# Side-chain replacements in a minibinder against a DUF448 protein

The starting design is a 93-residue helical minibinder that lies against a DUF448 domain-containing protein from the Terrabacteria group, mainly through its fourth helix. All structures and binding changes described here are computed predictions, not experimental observations.

Target sequence: MADRHLRARDGGRGWLVSTPESPGGGPAATRLPLRTCVGCRRRRPRPDLVRLVAGVAGAVILDIPARAPGRGAYLCRDSGVACLRAAQRRRSLSRSLRVRENDIDPETLGPQLRELAEEDSPSPP

Starting binder: QSERERLIRRIRRLLRRIERELQRRYGGESGLTRRLIREVAERAIRRVRRSSERAIRRRARQLDEDVDRILYYFVLEIRNKLIFRLRRRRRRQ

This is the structural model for those sequences.
């Protein structure tokens, strides 16, 4: 909840407006754009993927709202840890984001990707 | 060099600004928030110190042209780490 209102005092707009809780998807008949997971190479609708970007210092971070400008890459949300490993073996994530492989920290990203996958799963009864 | 040092000072100013905003929102977690901001700052500064002169000039131009974008990237990284750490704490209770 509190993250929704974190923004720059200089009147910056929107860098905190899009929270992960914003309504997703359009009308039921609308086809969603496809993107390719850089790990498993399957094409998936964008809501099934999580976007990654390179930050100012080159650190690769999740862009959960998918609103950061610039170059992005995608991993499957439901298997993000496995797809991250595959992308690192292929060096496809570093190539896609034009960063060094050392800029990709699986110890930071893995737990975050695991958390995302768990949020999308229904709880067992 | 002076471009590198100027960039480091600007990054420190941005991160202090972000800290004030995050402390306002996550005041009950001020110690964790401060630690995560310090971790991000140290990594960012270390990377700038090791960057080529071309990379320094590119990063300085990006900051000059669109400071809101740069703030968004820092906030995104820190917020991800903060929320994840808070969620892990709750699951361990």
């Amino acid at each position: 909840m509190a993250d929704r209102h974190l923004r720059a005092r200089d009147g910056g707009r929107g860098w905190l407006v899009s929270t992960p809780e914003s309504p997703g998807g359009g009308p039921a008949a609308t086809r969603l754009p496809l993107r390719t997971c850089v790990g498993c190479r399957r094409r998936r609708p964008r809501p099934d993927l999580v976007r990654l970007v390179a930050g100012v210092a080159g650190a690769v971070i999740l862009d959960i709202p998918a609103r950061a400008p610039g170059r992005g890459a995608y991993l499957c949300r439901d298997s993000g840890v496995a797809c991250l490993r595959a992308a690192q073996r292929r060096r496809s994530l570093s190539r896609s984001l034009r960063v060094r492989e050392n800029d990709i920290d699986p110890e930071t990203l893995g737990p975050q990707l695991r958390e995302l996958a768990e949020e999308d799963s229904p709880s067992p009864p | 060099q002076s471009e590198r040092e100027r960039l480091i000072r600007r990054i420190r100013r941005l991160l202090r600004r972000i800290e004030r905003e995050l402390q306002r929102r996550y005041g009950g977690e001020s110690g964790l928030t401060r630690r995560l901001i310090r971790e991000v700052a140290e990594r960012a500064i270390r990377r700038v110190r090791r960057s080529s002169e071309r990379a320094i000039r590119r990063r300085a131009r990006q900051l000059d042209e669109d400071v809101d974008r740069i703030l968004y990237y820092f906030v995104l990284e820190i917020r991800n780490k903060l929320i994840f750490r808070l969620r892990r704490r709750r699951r361990r209770q």

Binder residues I70, Y73, F74, L76 and E77 cover a largely nonpolar strand surface that includes target V53, G55, V56 and I61. Binder N80 hydrogen-bonds to the backbone of target L62. Farther along, binder F84, R87 and R91 meet a target helix bearing Q112, E115, E118 and E119.

Each round alters the working design, the best so far, and is compared with it. Replaced residues always belong to the binder, and their contact partners to the target.

## Round 1: R87K

R87, in helix 4, rests against target E115 and forms a salt bridge with E119. With lysine there, predicted binding is essentially unchanged, and the starting design stays. K87 loses the E115 contact but keeps the bridge, suggesting that either positive side chain serves.

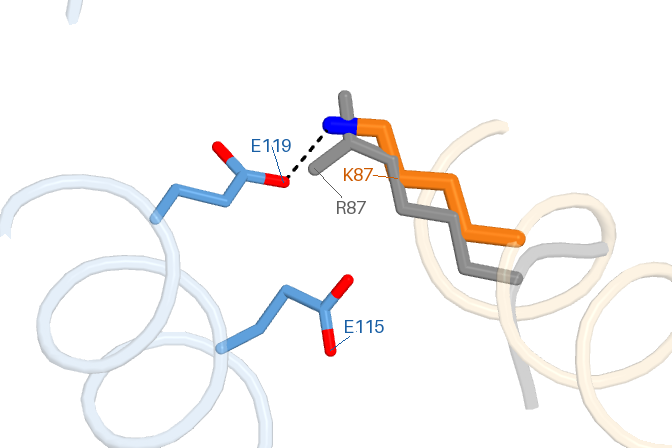
R87K beside target E115 and E119, with the old side chain gray, the new one orange and target residues blue. Throughout, dashed lines are the polar contacts of just the one model drawn; some don't hold up in repeat predictions, and the text doesn't count them.

## Round 2: R24W

R24, in helix 1, has no persistent contact with the target. Tryptophan leaves predicted binding about the same and is not kept. The binder shifts, but the large ring finds no lasting partner either.

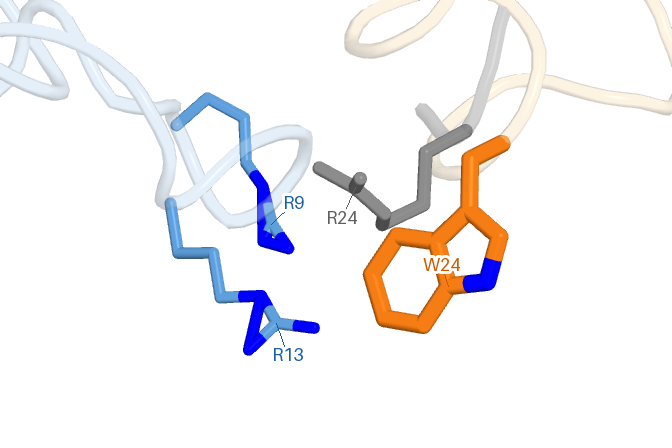
R24W with target R9 and R13.

## Round 3: K81E

K81, in helix 4, only grazes target T108 and Q112. The charge reversal is predicted to improve binding and enters the working design. E81 hydrogen-bonds to Q112, and in the shifted pose binder Y73 reaches target I61. A carboxylate can accept a hydrogen bond from glutamine, which lysine cannot, and this may contribute.

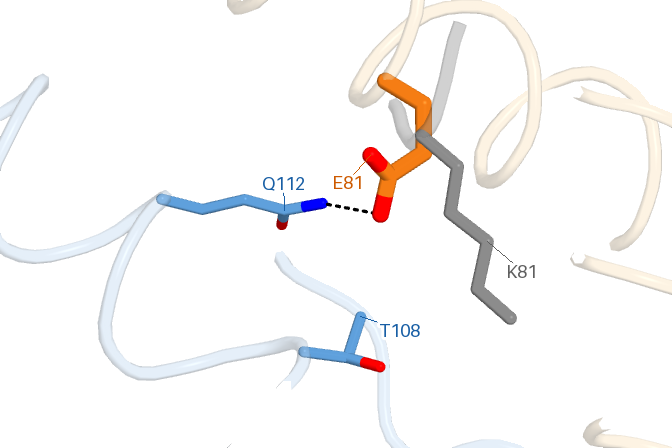
K81E with target T108 and Q112.

## Round 4: E77Y, F84S and R91D

All three sit in helix 4. E77 lies against target I61, F84 against I64, Q112, E115 and L116, and R91 pairs with E115 and E118. Predicted binding is sharply reduced, and the set is discarded. No reliable pose emerges. Serine offers little nonpolar surface and aspartate would face like charges, but the individual effects cannot be separated.

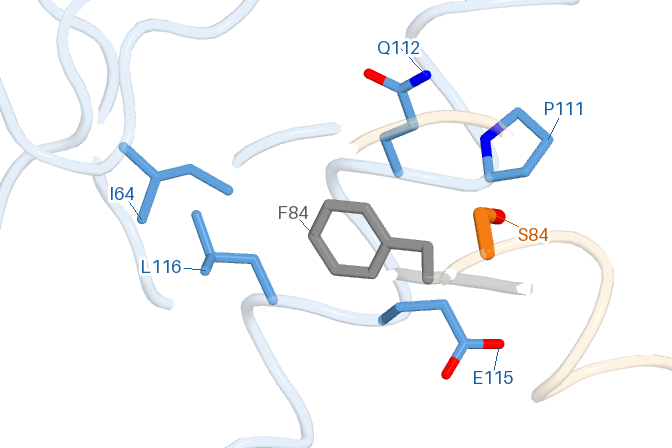
F84S with target I64, P111, Q112, E115 and L116.

## Round 5: R25E and R79K

Neither R25 in helix 1 nor R79 in helix 4 touches the target consistently. The pair is predicted to stabilize the complex and is carried forward. E25 remains unengaged and K79 just brushes target W15, while a shift brings binder I83 against target G14 and W15. Any benefit is probably indirect and cannot be assigned to either replacement.

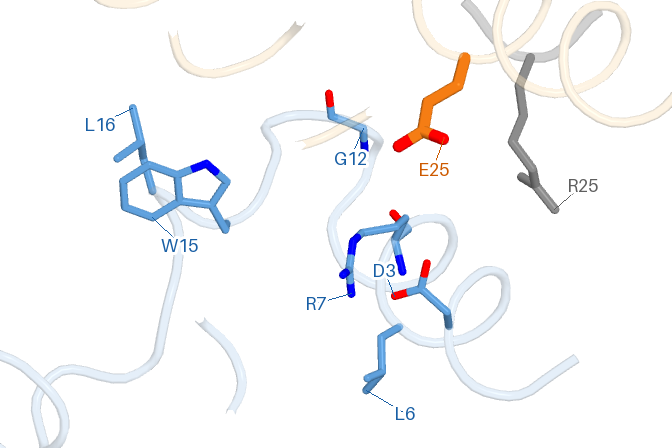
R25E with target D3, L6, R7, G12, W15 and L16.

## Round 6: K79R and N80Q

K79 lightly touches target W15, and its neighbor N80 hydrogen-bonds to the L62 backbone. These conservative replacements are predicted to impair binding severely and are dropped. The binder has no dependable placement. Earlier designs accommodated R79, so suspicion falls on glutamine, whose extra methylene may not fit beside the target strand.

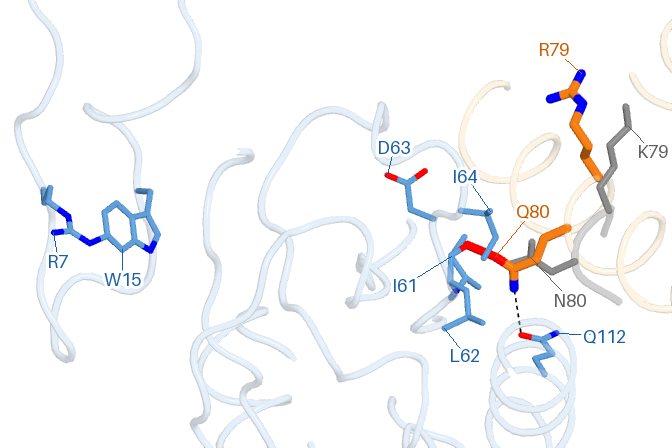
N80Q and K79R with target R7, W15, I61, L62, D63, I64 and Q112.

## Round 7: L7F, G27P and F84V

L7 in helix 1 and G27 in a loop lack stable target contacts, whereas F84 lies on target P111, Q112 and E115. Predicted binding is improved, and all three are retained. F7 and P27 remain unengaged, and V84 still meets Q112 and E115. An aromatic ring thus seems unnecessary at 84, though the contacts do not explain the gain.

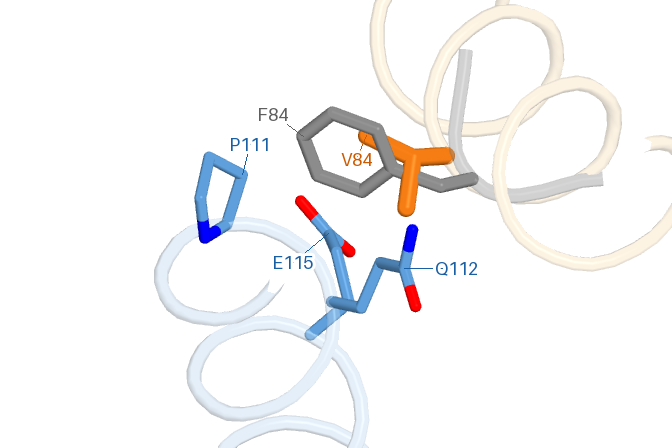
F84V with target P111, Q112 and E115.

## Round 8: Y73L

Y73, in helix 4, contacts target V53, G55 and A68 and hydrogen-bonds to the P69 backbone. Leucine is predicted to strengthen binding and joins the working design. L73 touches only G55, but binder I11 now reaches target V56, and binder R47 and R69 gain hydrogen bonds to the backbones of target A57 and P69, respectively. The smaller side chain may let its neighbors settle closer.

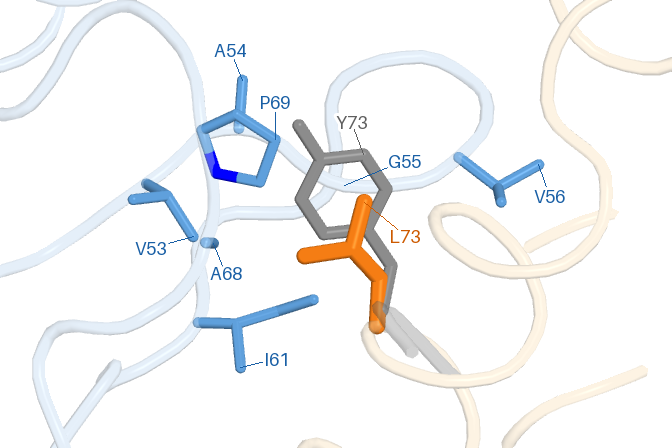
Y73L with target V53, A54, G55, V56, I61, A68 and P69.

## Round 9: R50Y and N80K

R50, in helix 2, forms a salt bridge with target D103 and a backbone hydrogen bond with R100, despite their like charges. N80 bonds to the L62 backbone and touches Q112. The pair is predicted to destabilize the complex greatly and is rejected. No credible pose remains. Losing the bridge could matter, as could again lengthening residue 80.

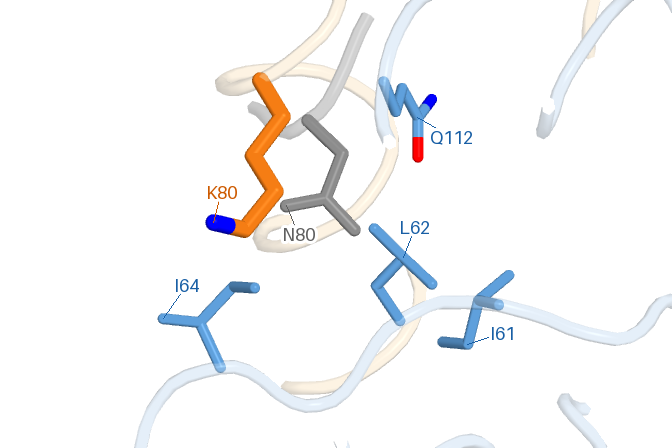
N80K with target I61, L62, I64 and Q112.

## Round 10: R47K and R59A

R47, in helix 2, hydrogen-bonds to the backbone of target V56 and A57 and lies against A57, A59 and D103. R59, in helix 3, also touches A57. Predicted binding hardly moves, so the working design stands. A59 of the binder makes no lasting contact, and K47 trades the backbone bonds for a D103 salt bridge, which may compensate.

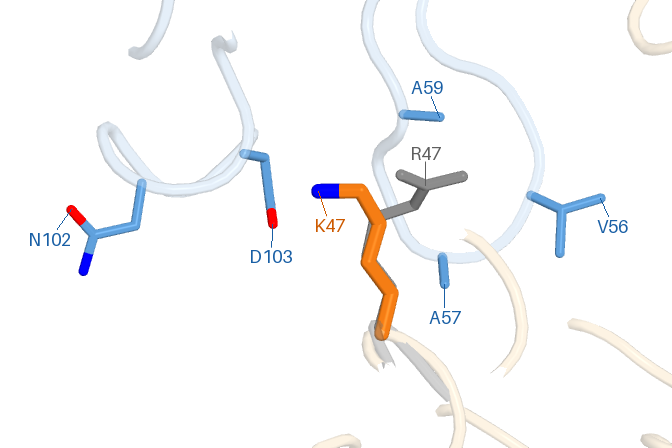
R47K with target V56, A57, A59, N102 and D103, the old binder overlaid on the new pose.

## Round 11: R47A, N80A and E81K

R47 and N80 both hydrogen-bond to target backbone, and E81 now rests on T108. Predicted binding is effectively unchanged, and the set is not adopted. A47 and K81 make only glancing contacts, while A80 still touches Q112. In the shifted pose, a salt bridge from binder R17 to target D3 may offset the lost bonds. Position 80 apparently tolerates shrinking better than lengthening.

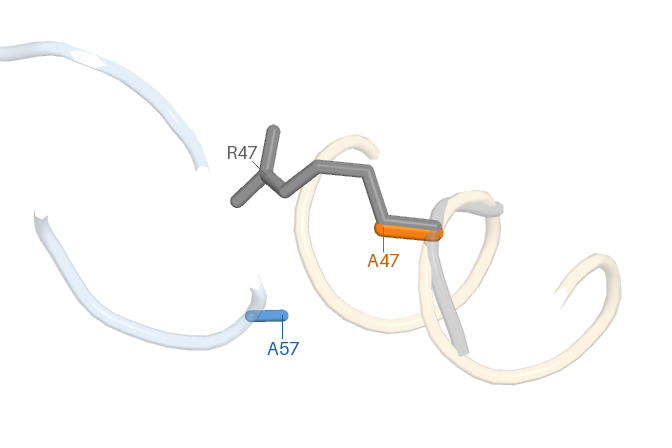
R47A with target A57, the old binder overlaid on the new pose.

## Round 12: R47K and Y72T

R47 grips the target backbone at V56 and A57, while Y72, in helix 4, hydrogen-bonds to D63 and covers A68. This combination is predicted to weaken binding and is set aside. K47 again pairs with D103, but T72 scarcely reaches A68, and binder R50 loses its bonds to target R100 and D103. Since round 10 tolerated K47, the short threonine is the likelier cause.

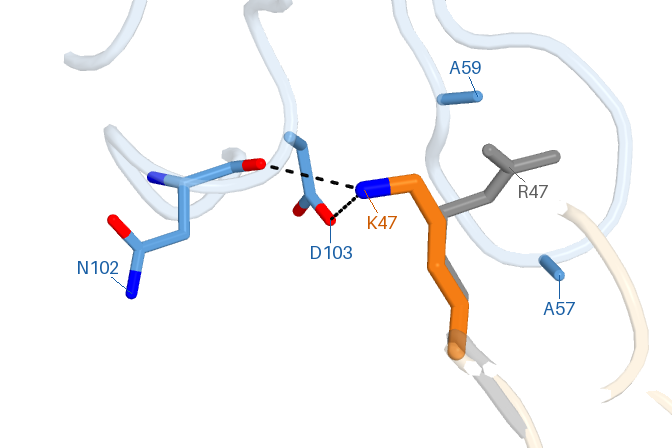
R47K with target A57, A59, N102 and D103, the old binder overlaid on the new pose.

## Round 13: F74V

F74, in helix 4, sits against target V56. Valine is predicted to impair binding, so phenylalanine stays. V74 still touches V56, but the binder moves, separating its I11 from target V56 and its R50 from target R100 and D103. The ring's bulk probably helps set the binder's position.

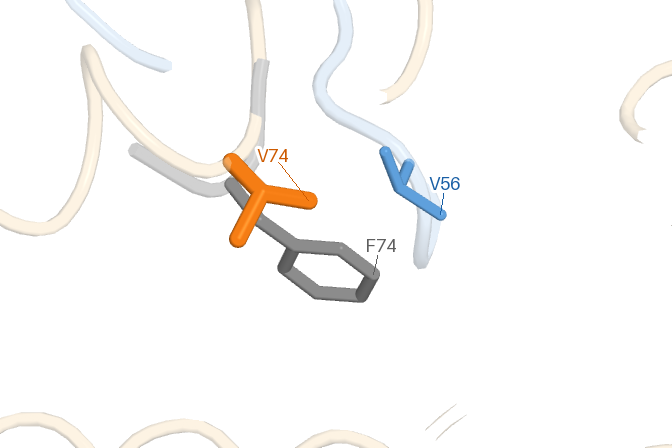
F74V with target V56.

## Round 14: E77Y, E81K and R91Y

E77 contacts target I61, E81 contacts T108, and R91 bridges to E115 and E118. Predicted binding is reduced, and none is carried forward. Y77 adds target A59 and K81 keeps T108, but Y91 only skims the glutamates. Losing their positive partner is a plausible cost, although it is not tested alone.

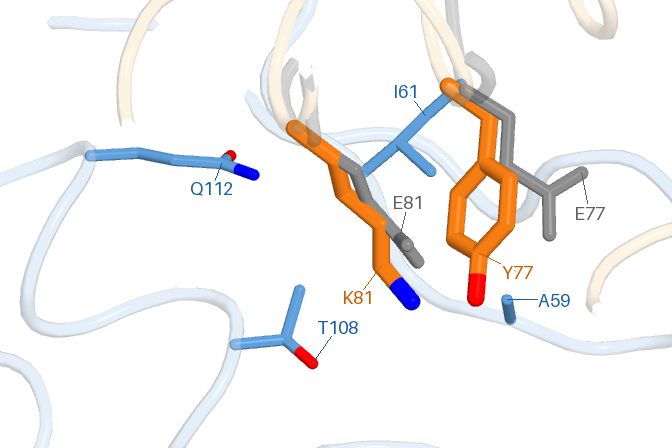
E77Y and E81K with target A59, I61, T108 and Q112, the old binder overlaid on the new pose.

## Round 15: R47Q, R69Y and F74L

R47 bonds to the backbone of target V56 and A57, R69 in helix 4 bonds to that of P69, and F74 touches V56. Together the replacements are predicted to destabilize the complex, leaving the working design as it was. Q47, Y69 and L74 keep nonpolar contacts, but those backbone bonds disappear. Their loss, the smaller residue 74, or both may be responsible.

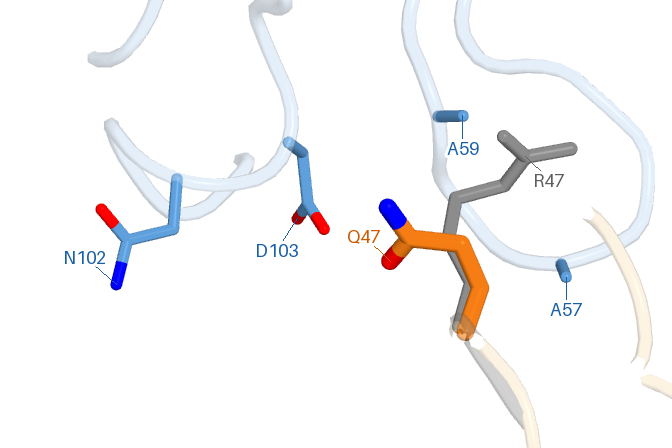
R47Q with target A57, A59, N102 and D103, the old binder overlaid on the new pose.

## Round 16: R59L and R87K

R59 rests on target A57, and R87 touches E115 and pairs with E119. The two are predicted to strengthen binding and are kept. L59 stays on A57, and K87 retains the E119 bridge. Leucine may suit the nonpolar alanine better, and R87K alone was neutral in round 1, but that earlier background leaves the attribution uncertain.

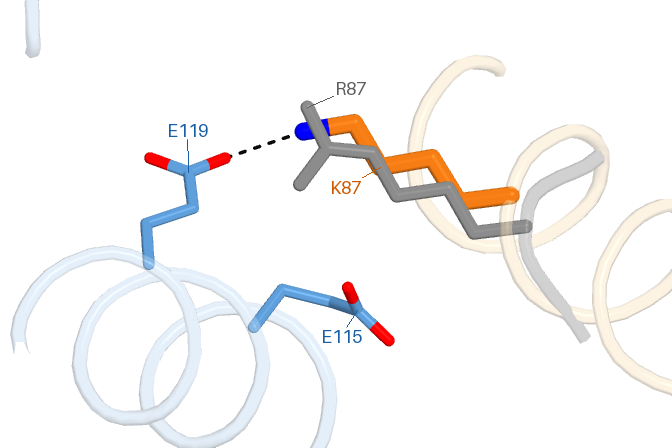
R87K with target E115 and E119.

## The final design

The best design overall carries L7F, R25E, G27P, R59L, Y73L, R79K, K81E, F84V and R87K. Its predicted binding is greatly improved over the start, and its interface is modelled with confidence.

Final binder: QSERERFIRRIRRLLRRIERELQREYPGESGLTRRLIREVAERAIRRVRRSSERAIRRLARQLDEDVDRILYLFVLEIKNELIVRLKRRRRRQ

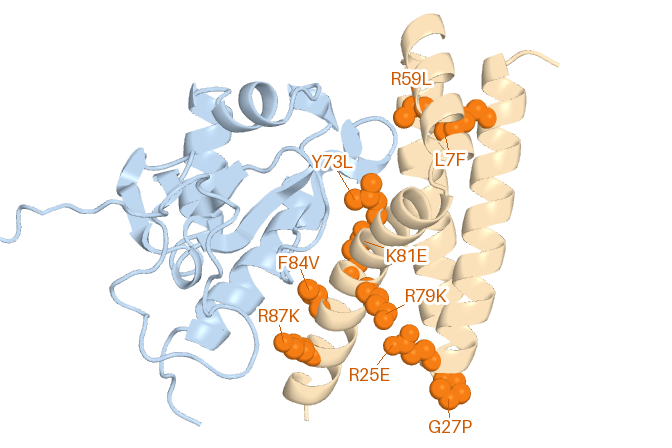
The final complex, with the target pale blue, the binder pale orange and side chains that differ from the start as orange spheres.

## What the target wants

The predictions favor nonpolar coverage of target G55, V56, A57 and I61 by binder L59, I70, L73, F74 and L76. Size matters by position: leucine is preferred to tyrosine at 73, but phenylalanine to valine at 74. Tyrosine appears useful at binder 72, over target A68.

Along the target helix, they favor glutamate at binder 81, accept valine at 84, and support positive side chains at 87 and 91 facing target E115, E118 and E119. Binder R47 and R50 engage the target around A57 and D103, though 47 is replaceable in some combinations, and binder N80 fits beside the target L62 backbone.

The changes to avoid are shrinking binder 72 or 74, lengthening 80 and removing the positive charge at 91. Of these, only the change at 74 is tested in isolation.